Biochemist: The target is the biofilm growth-associated repressor from Pseudomonadota.

Target sequence: MMAWSAAAEMLCERATEVADLLKLVANEQRLLLLCRLREGEASVGELVGLCDLSQSSVSQHLSKMREGGLVQTRREATTIYYSMANPHVDALMEFLCSRFGRTEEHI

Starting binder: SNLTRGERLIAAAYEVLFKALYRDLVRIALEEGGFSREEAKELLRRVYRKILKIIEEDLRETGNVRLAQLARKALREAFEEAMRMLS

Predicted starting complex, target first:
Amino acid sequence: MMAWSAAAEMLCERATEVADLLKLVANEQRLLLLCRLREGEASVGELVGLCDLSQSSVSQHLSKMREGGLVQTRREATTIYYSMANPHVDALMEFLCSRFGRTEEHI
Amino acid sequence: SNLTRGERLIAAAYEVLFKALYRDLVRIALEEGGFSREEAKELLRRVYRKILKIIEEDLRETGNVRLAQLARKALREAFEEAMRMLS
Repeated sequence: MMAWSAAAEMLCERATEVADLLKLVANEQRLLLLCRLREGEASVGELVGLCDLSQSSVSQHLSKMREGGLVQTRREATTIYYSMANPHVDALMEFLCSRFGRTEEHI
Repeated sequence: SNLTRGERLIAAAYEVLFKALYRDLVRIALEEGGFSREEAKELLRRVYRKILKIIEEDLRETGNVRLAQLARKALREAFEEAMRMLS
């Protein structure tokens, strides 16, 4: 039987993890970038065409998500590629991207 | 009342995350033992208050009233659903 304080601590820790995650994903541009990254790794240049932001703004979003553990990097020559790094965020984005990434055309 | 496409996407993310959180909390409280129904309800209330405080602090930092409203709504709905599961 788990002690009351241990179970309460686990529940509070999960709440904190969700709150931190929400801060990172509560931005339309970051959600769009994550949606593209689920399709495969991409460089900053490949991502800039996805949204109406400058390259420096896209880079800032990617840096914030990397610092938060949502994405990771791989260097190839002079190019940095970003990819998904958090399986919980990946699962969330799977649901959202299937709804967001398709035009809702009714048959 | 008209949400932009970005606001609808963010609202959906809040709804999914908070519902998943509260369903897990109910499952943990009931399946992993030790909690009476009333103890589980009190833990759900503690989580609700903690997350609401975080939403309010983020509002003060960003000034984004609409996003805070969407987050609070999704949190309340998930919390109320979880409390009904414990009724």

Structural biologist: All structures here are computed, and each binding change reflects a model's assessment of the interface, with nothing measured.

Biochemist: What does L43F do in the binder's second helix?

Structural biologist: It is predicted to be neutral. Leucine rests against target W4, A8 and L11, while phenylalanine meets L11 and C12. The ring seems to trade one hydrophobic contact for another, so the starting binder remains the working design.

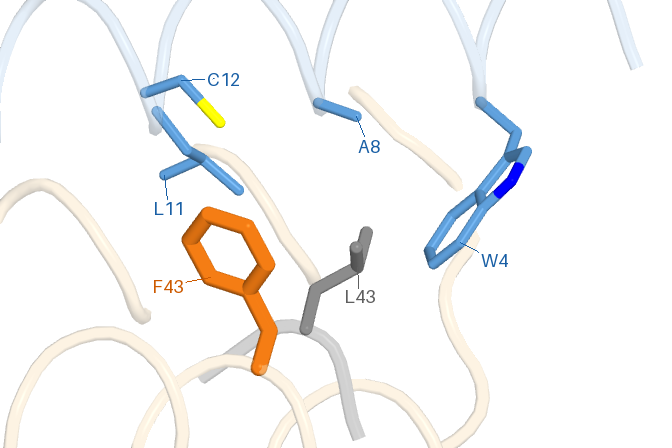
L43F near target W4, A8, L11 and C12, with the old side chain gray, the new one orange and target residues blue. Throughout, dashed lines are the polar contacts of just the one model drawn; the text goes by what most predictions agree on, which may be fewer bonds.

Biochemist: And V16M, in the first helix?

Structural biologist: Computed binding holds steady. Both side chains contact target L92 and F95. Binder A13 also settles against target L96, without apparent benefit, and valine stays.

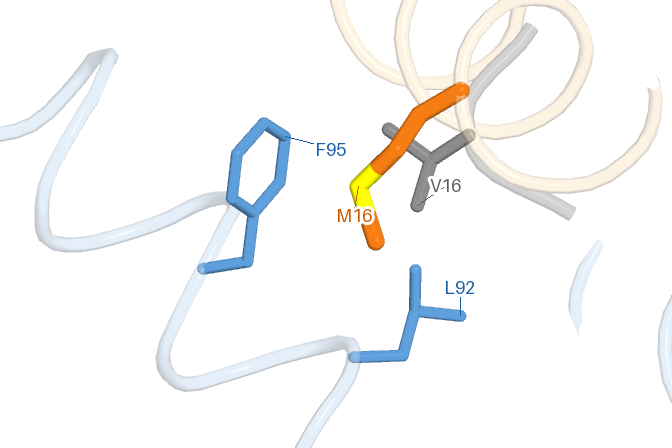
V16M beside target L92 and F95.

Biochemist: What about I10Y, earlier in that helix?

Structural biologist: This mutant is predicted to bind worse. Isoleucine sits against target loop residues A26 and N27. Tyrosine may be too bulky there, but the mutant has no reliable modelled arrangement to confirm that.

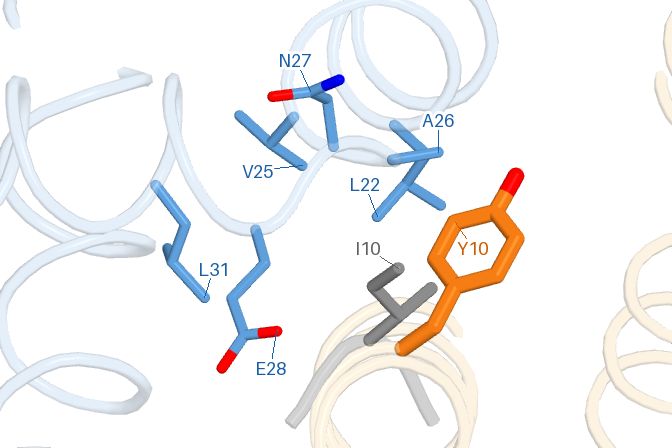
I10Y with target A26, N27 and their neighbors.

Biochemist: How does A12V fare nearby?

Structural biologist: It is predicted to bind about equally well. Alanine grazes target L96, whereas the larger valine reaches F95. That added hydrophobic contact brings no clear advantage, so alanine remains.

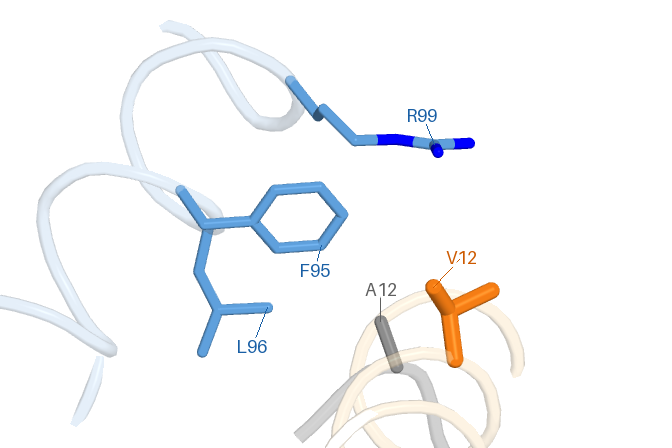
A12V near target F95, L96 and R99.

Biochemist: Back at position 10, what does I10S do?

Structural biologist: Computed binding goes down. The mutant's placement is uncertain, but small, polar serine plausibly cannot replace isoleucine's packing against target A26 and N27.

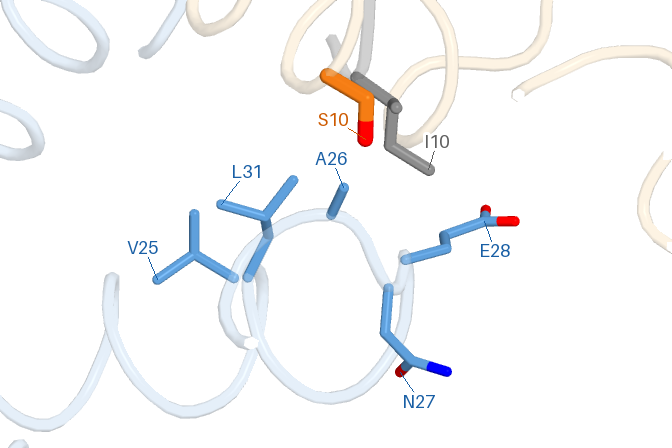
I10S with target V25, A26, N27, E28 and L31.

Biochemist: What happens with G6P+F18Q+R46K, across the first two helices?

Structural biologist: The combination is predicted to be deleterious. Originally, binder F18 contacts target L22, while binder G6 and R46 skim target E28 and W4, respectively. Proline could disturb the helix, and glutamine removes an aromatic surface, but the new contacts are unresolved and no substitution can be singled out. None is kept.

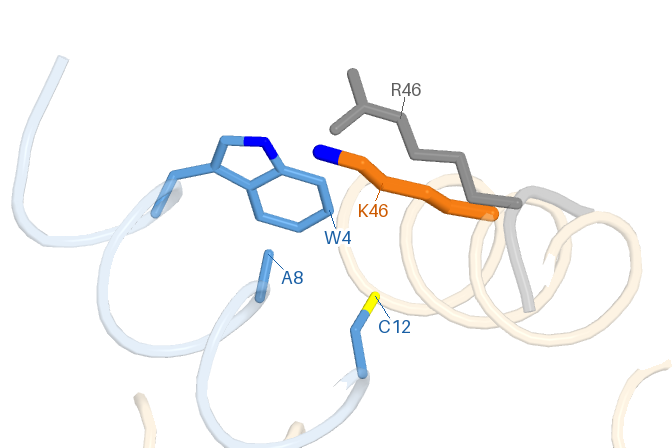
R46K near target W4, A8 and C12.

Biochemist: And Y14F, in the first helix?

Structural biologist: Predicted binding is essentially unchanged. Either ring lies against target L22 and A26, suggesting that the hydroxyl is dispensable. Binder L67 gains contact with target A26, while binder F35 loses target A7. Tyrosine stays.

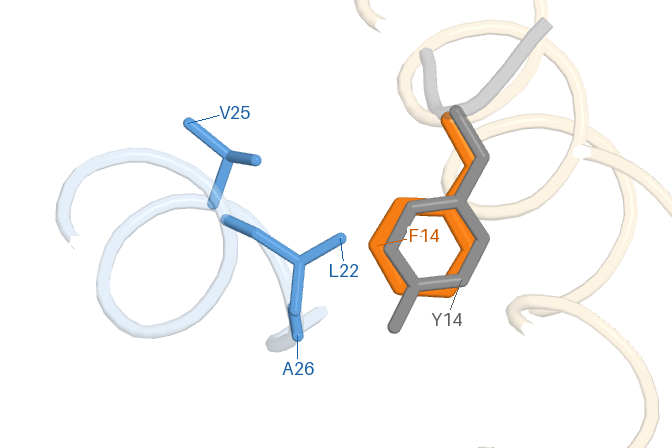
Y14F beside target L22, V25 and A26.

Biochemist: What about F35G, in the loop after that helix?

Structural biologist: It is neutral in the prediction. Phenylalanine covers target W4 and A7, whereas glycine only brushes W4. This patch apparently contributes little, though the working design retains F35.

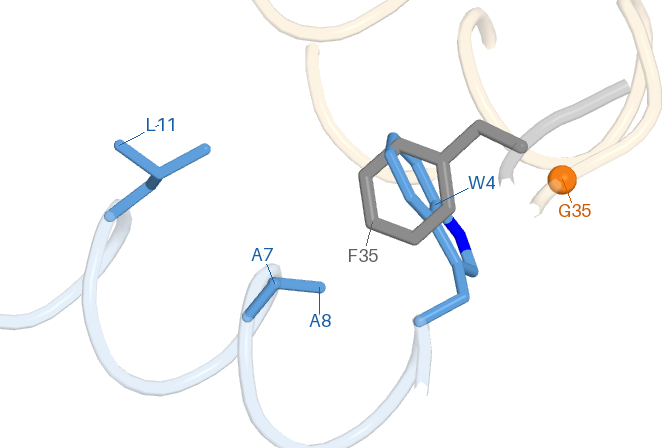
F35G with target W4, A7, A8 and L11.

Biochemist: How does I28V+R46K+L67I do, with a substitution in each helix?

Structural biologist: Computed binding stays level, and the set is left out. Binder V28 preserves contact with target L11, and binder I67 remains marginal at target A26. Binder K46 exchanges a glancing contact with target W4 for a salt bridge to E9 and packing against C12. Its tolerance here hints that G6P or F18Q drives the earlier decline.

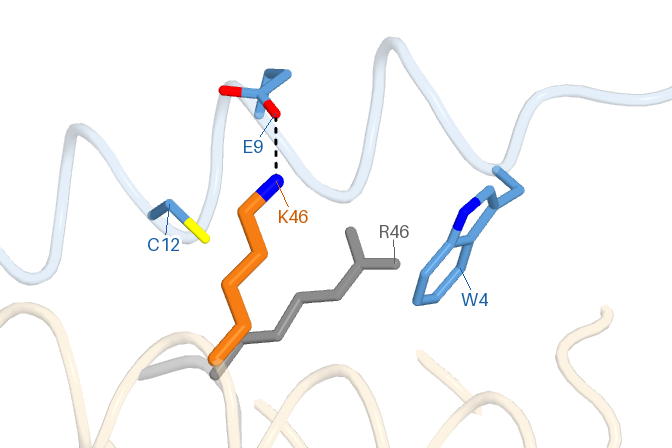
R46K near target W4, E9 and C12.

Biochemist: What does I10L give?

Structural biologist: A poorer predicted binder, with no dependable geometry. Leucine matches isoleucine in size and hydrophobicity but branches differently, so shape may matter against target A26 and N27. The starting binder is still the working design.

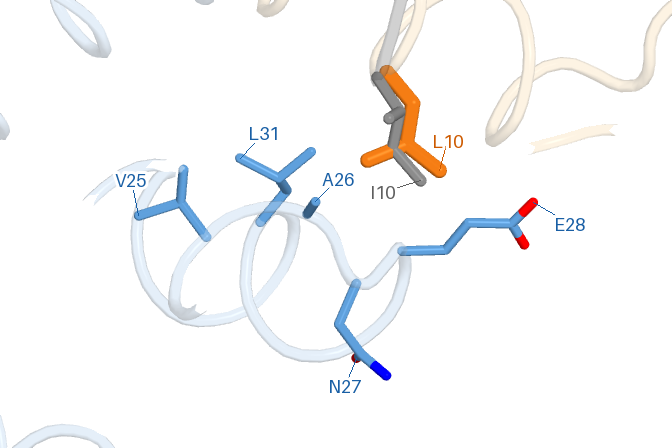
I10L with target A26, N27 and surrounding residues.

Biochemist: And L9F+D24E+I54Y, in the first two helices?

Structural biologist: That mutant is predicted to bind worse and is dropped. Beforehand, binder L9 nestles among target L31, L96 and F100, binder D24 grazes target R14, and binder I54 meets target A19. The rings might crowd these sites, but the complex is too uncertain to assign a cause.

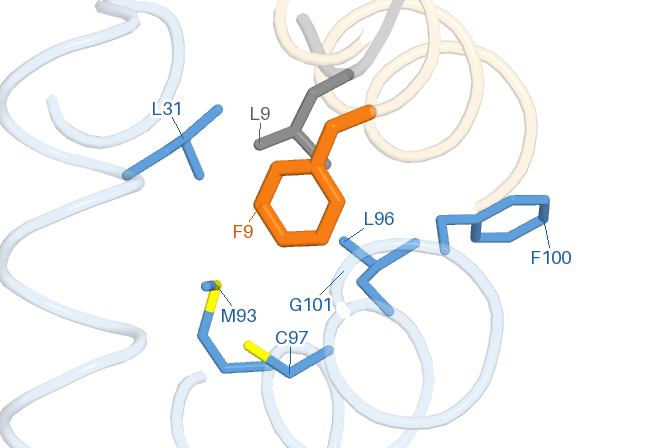
L9F among target residues including L31, L96 and F100.

Biochemist: What about L17G, midway along the first helix?

Structural biologist: It is predicted to bind far better and becomes the working design. Leucine contacts target L21, L22 and L92, while glycine scarcely reaches L22. Elsewhere, binder F18 gains target A19, and binder K50 and I54 gain target T16. Glycine usually destabilizes helices, but removing bulk here may let the surrounding surfaces fit together more closely.

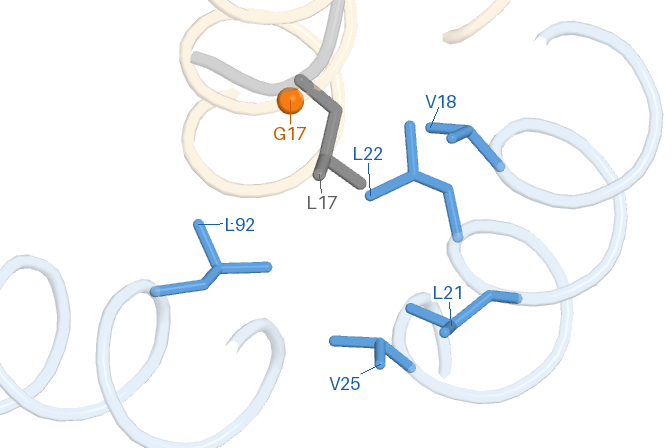
L17G with target V18, L21, L22, V25 and L92.

Biochemist: How does A13L fare, one turn away?

Structural biologist: Computed binding hardly moves. Alanine lightly touches target L22, V25, L92 and L96, and leucine engages them all, plus A26. The contacts don't explain why this fails to help. Alanine stays.

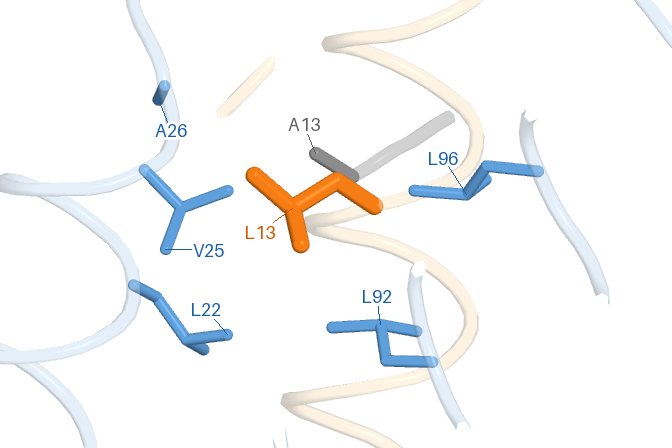
A13L among target L22, V25, A26, L92 and L96.

Biochemist: And F18L+L25K+D58F, across the first two helices?

Structural biologist: Computed binding goes down sharply, so none carries forward. In the working design, binder F18 meets target A19 and L22, binder L25 meets target L11, and binder D58 meets target K23. Losing the ring, placing a charge against leucine, or removing an acid near lysine could each hurt. The mutant yields no trustworthy structure, and their effects cannot be separated.

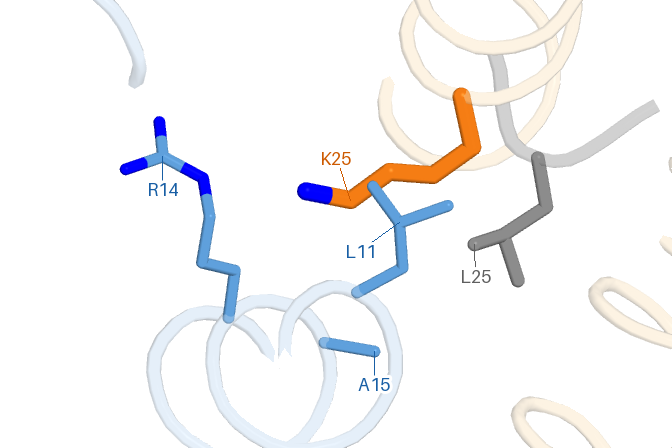
L25K near target L11, R14 and A15.

Biochemist: What happens with R5K+G33E+L67K, in the first and third helices?

Structural biologist: Together they are predicted to be beneficial, and all join the working design. Binder R5 has a hydrogen bond to the target's F100 backbone and a salt bridge to E104, while its replacement only skims target R102 and E104. Binder E33 reaches target A7, where glycine has no stable contact.

Binder L67 grazes target A26, but lysine there lies against it and hydrogen-bonds to the target backbone at K23 and A26, despite the nearby positive charge of target R30. Those bonds may outweigh the losses, though no substitution is isolated.

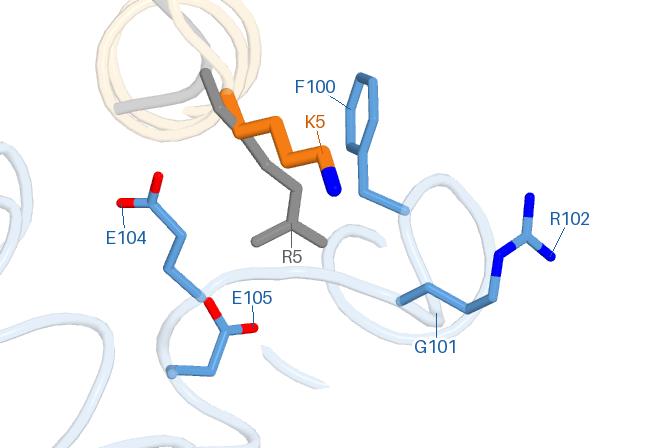
R5K with target F100, R102, E104 and their neighbors.

Biochemist: What does L9M do in the first helix?

Structural biologist: Computed binding goes up, and methionine is carried forward. In this background leucine contacts only target F100, whereas methionine spans L31, L96 and F100. Its longer, flexible chain probably suits that hydrophobic patch. Binder K5 also gains packing against target F100, as do binder F35 and E39 against target W4.

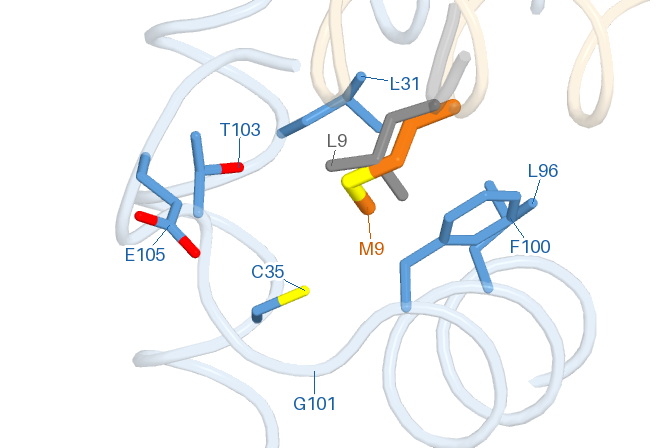
L9M among target residues including L31, C35, L96 and F100.

Biochemist: And I51L, in the second helix?

Structural biologist: It is predicted to be neutral and is not adopted. Isoleucine contacts target A19, and leucine adds A15 and T16, while binder I54 picks up target A19. Broader contact again brings no evident gain.

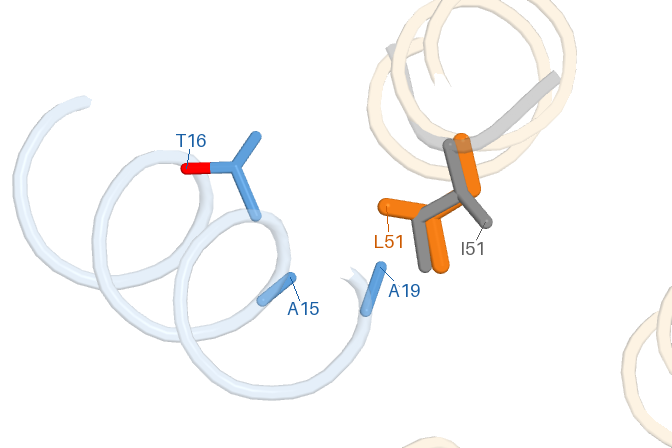
I51L beside target A15, T16 and A19.

Biochemist: What about N2I+R8M+I10M, near the binder's amino terminus?

Structural biologist: Predicted binding is similar, so the working design stands. Binder position 2 makes no lasting contact either way, and position 8 keeps target F100. Binder M10 retains target A26 and N27 and adds E28. Flexible methionine may fit where tyrosine, serine and leucine seem not to, although the background and accompanying substitutions differ.

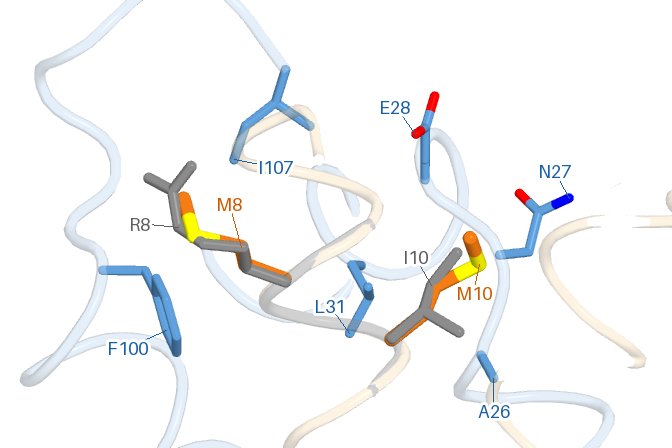
I10M and R8M with target residues including A26, N27, E28 and F100.

Biochemist: How does I28F fare, late in the first helix?

Structural biologist: Computed binding is about the same. Both side chains lean on target L11, so the ring appears to add nothing, and isoleucine stays.

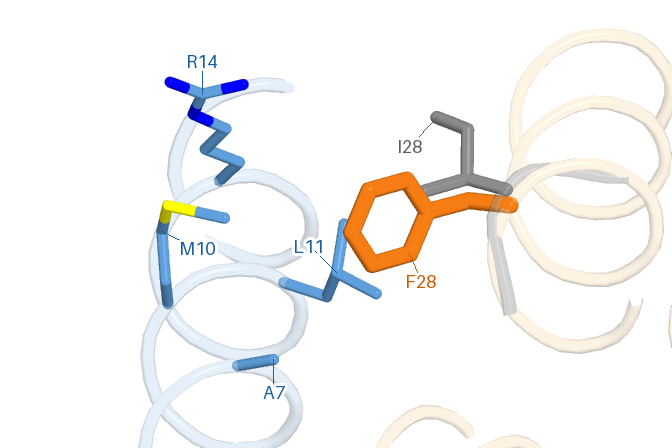
I28F near target A7, M10, L11 and R14.

Biochemist: Which design comes out best overall?

Structural biologist: The one carrying R5K+L9M+L17G+G33E+L67K, which is predicted to bind far better than the start and has a confidently modelled interface.

Its sequence: SNLTKGERMIAAAYEVGFKALYRDLVRIALEEEGFSREEAKELLRRVYRKILKIIEEDLRETGNVRKAQLARKALREAFEEAMRMLS

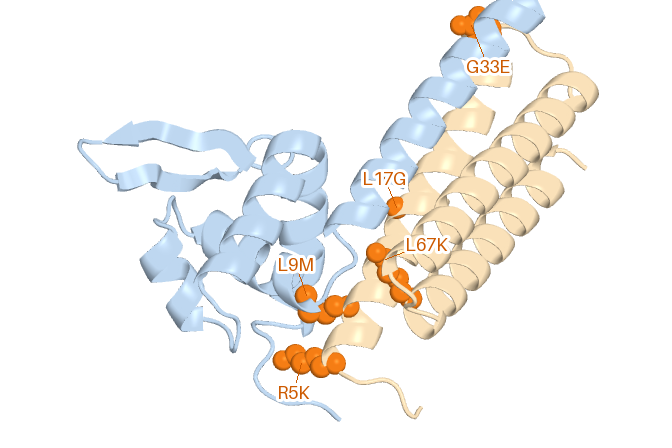
The final complex, with the target pale blue, the binder pale orange and side chains that differ from the start as orange spheres.

Biochemist: So what does this target want from a binder?

Structural biologist: The predictions favor a largely hydrophobic first helix with room left at position 17, where glycine greatly outperforms leucine. They favor methionine at 9 against target L31, L96 and F100, and isoleucine, or possibly methionine, at 10 against target A26 and N27. Binder rings at 14 and 18 meet target L22, while nonpolar side chains at 16, 21, 25 and 28 extend that face. The binder's second helix adds contacts from target W4 to K23. Lysine at binder 67 offers hydrogen bonds to the target backbone, though it is supported only together with K5 and E33.

The predictions argue against tyrosine, serine or leucine at 10, and against the combinations G6P+F18Q+R46K, L9F+D24E+I54Y and F18L+L25K+D58F. Extra bulk at binder 12, 13, 16, 28 or 43 brings no computed benefit, so fit appears to matter more than added contact.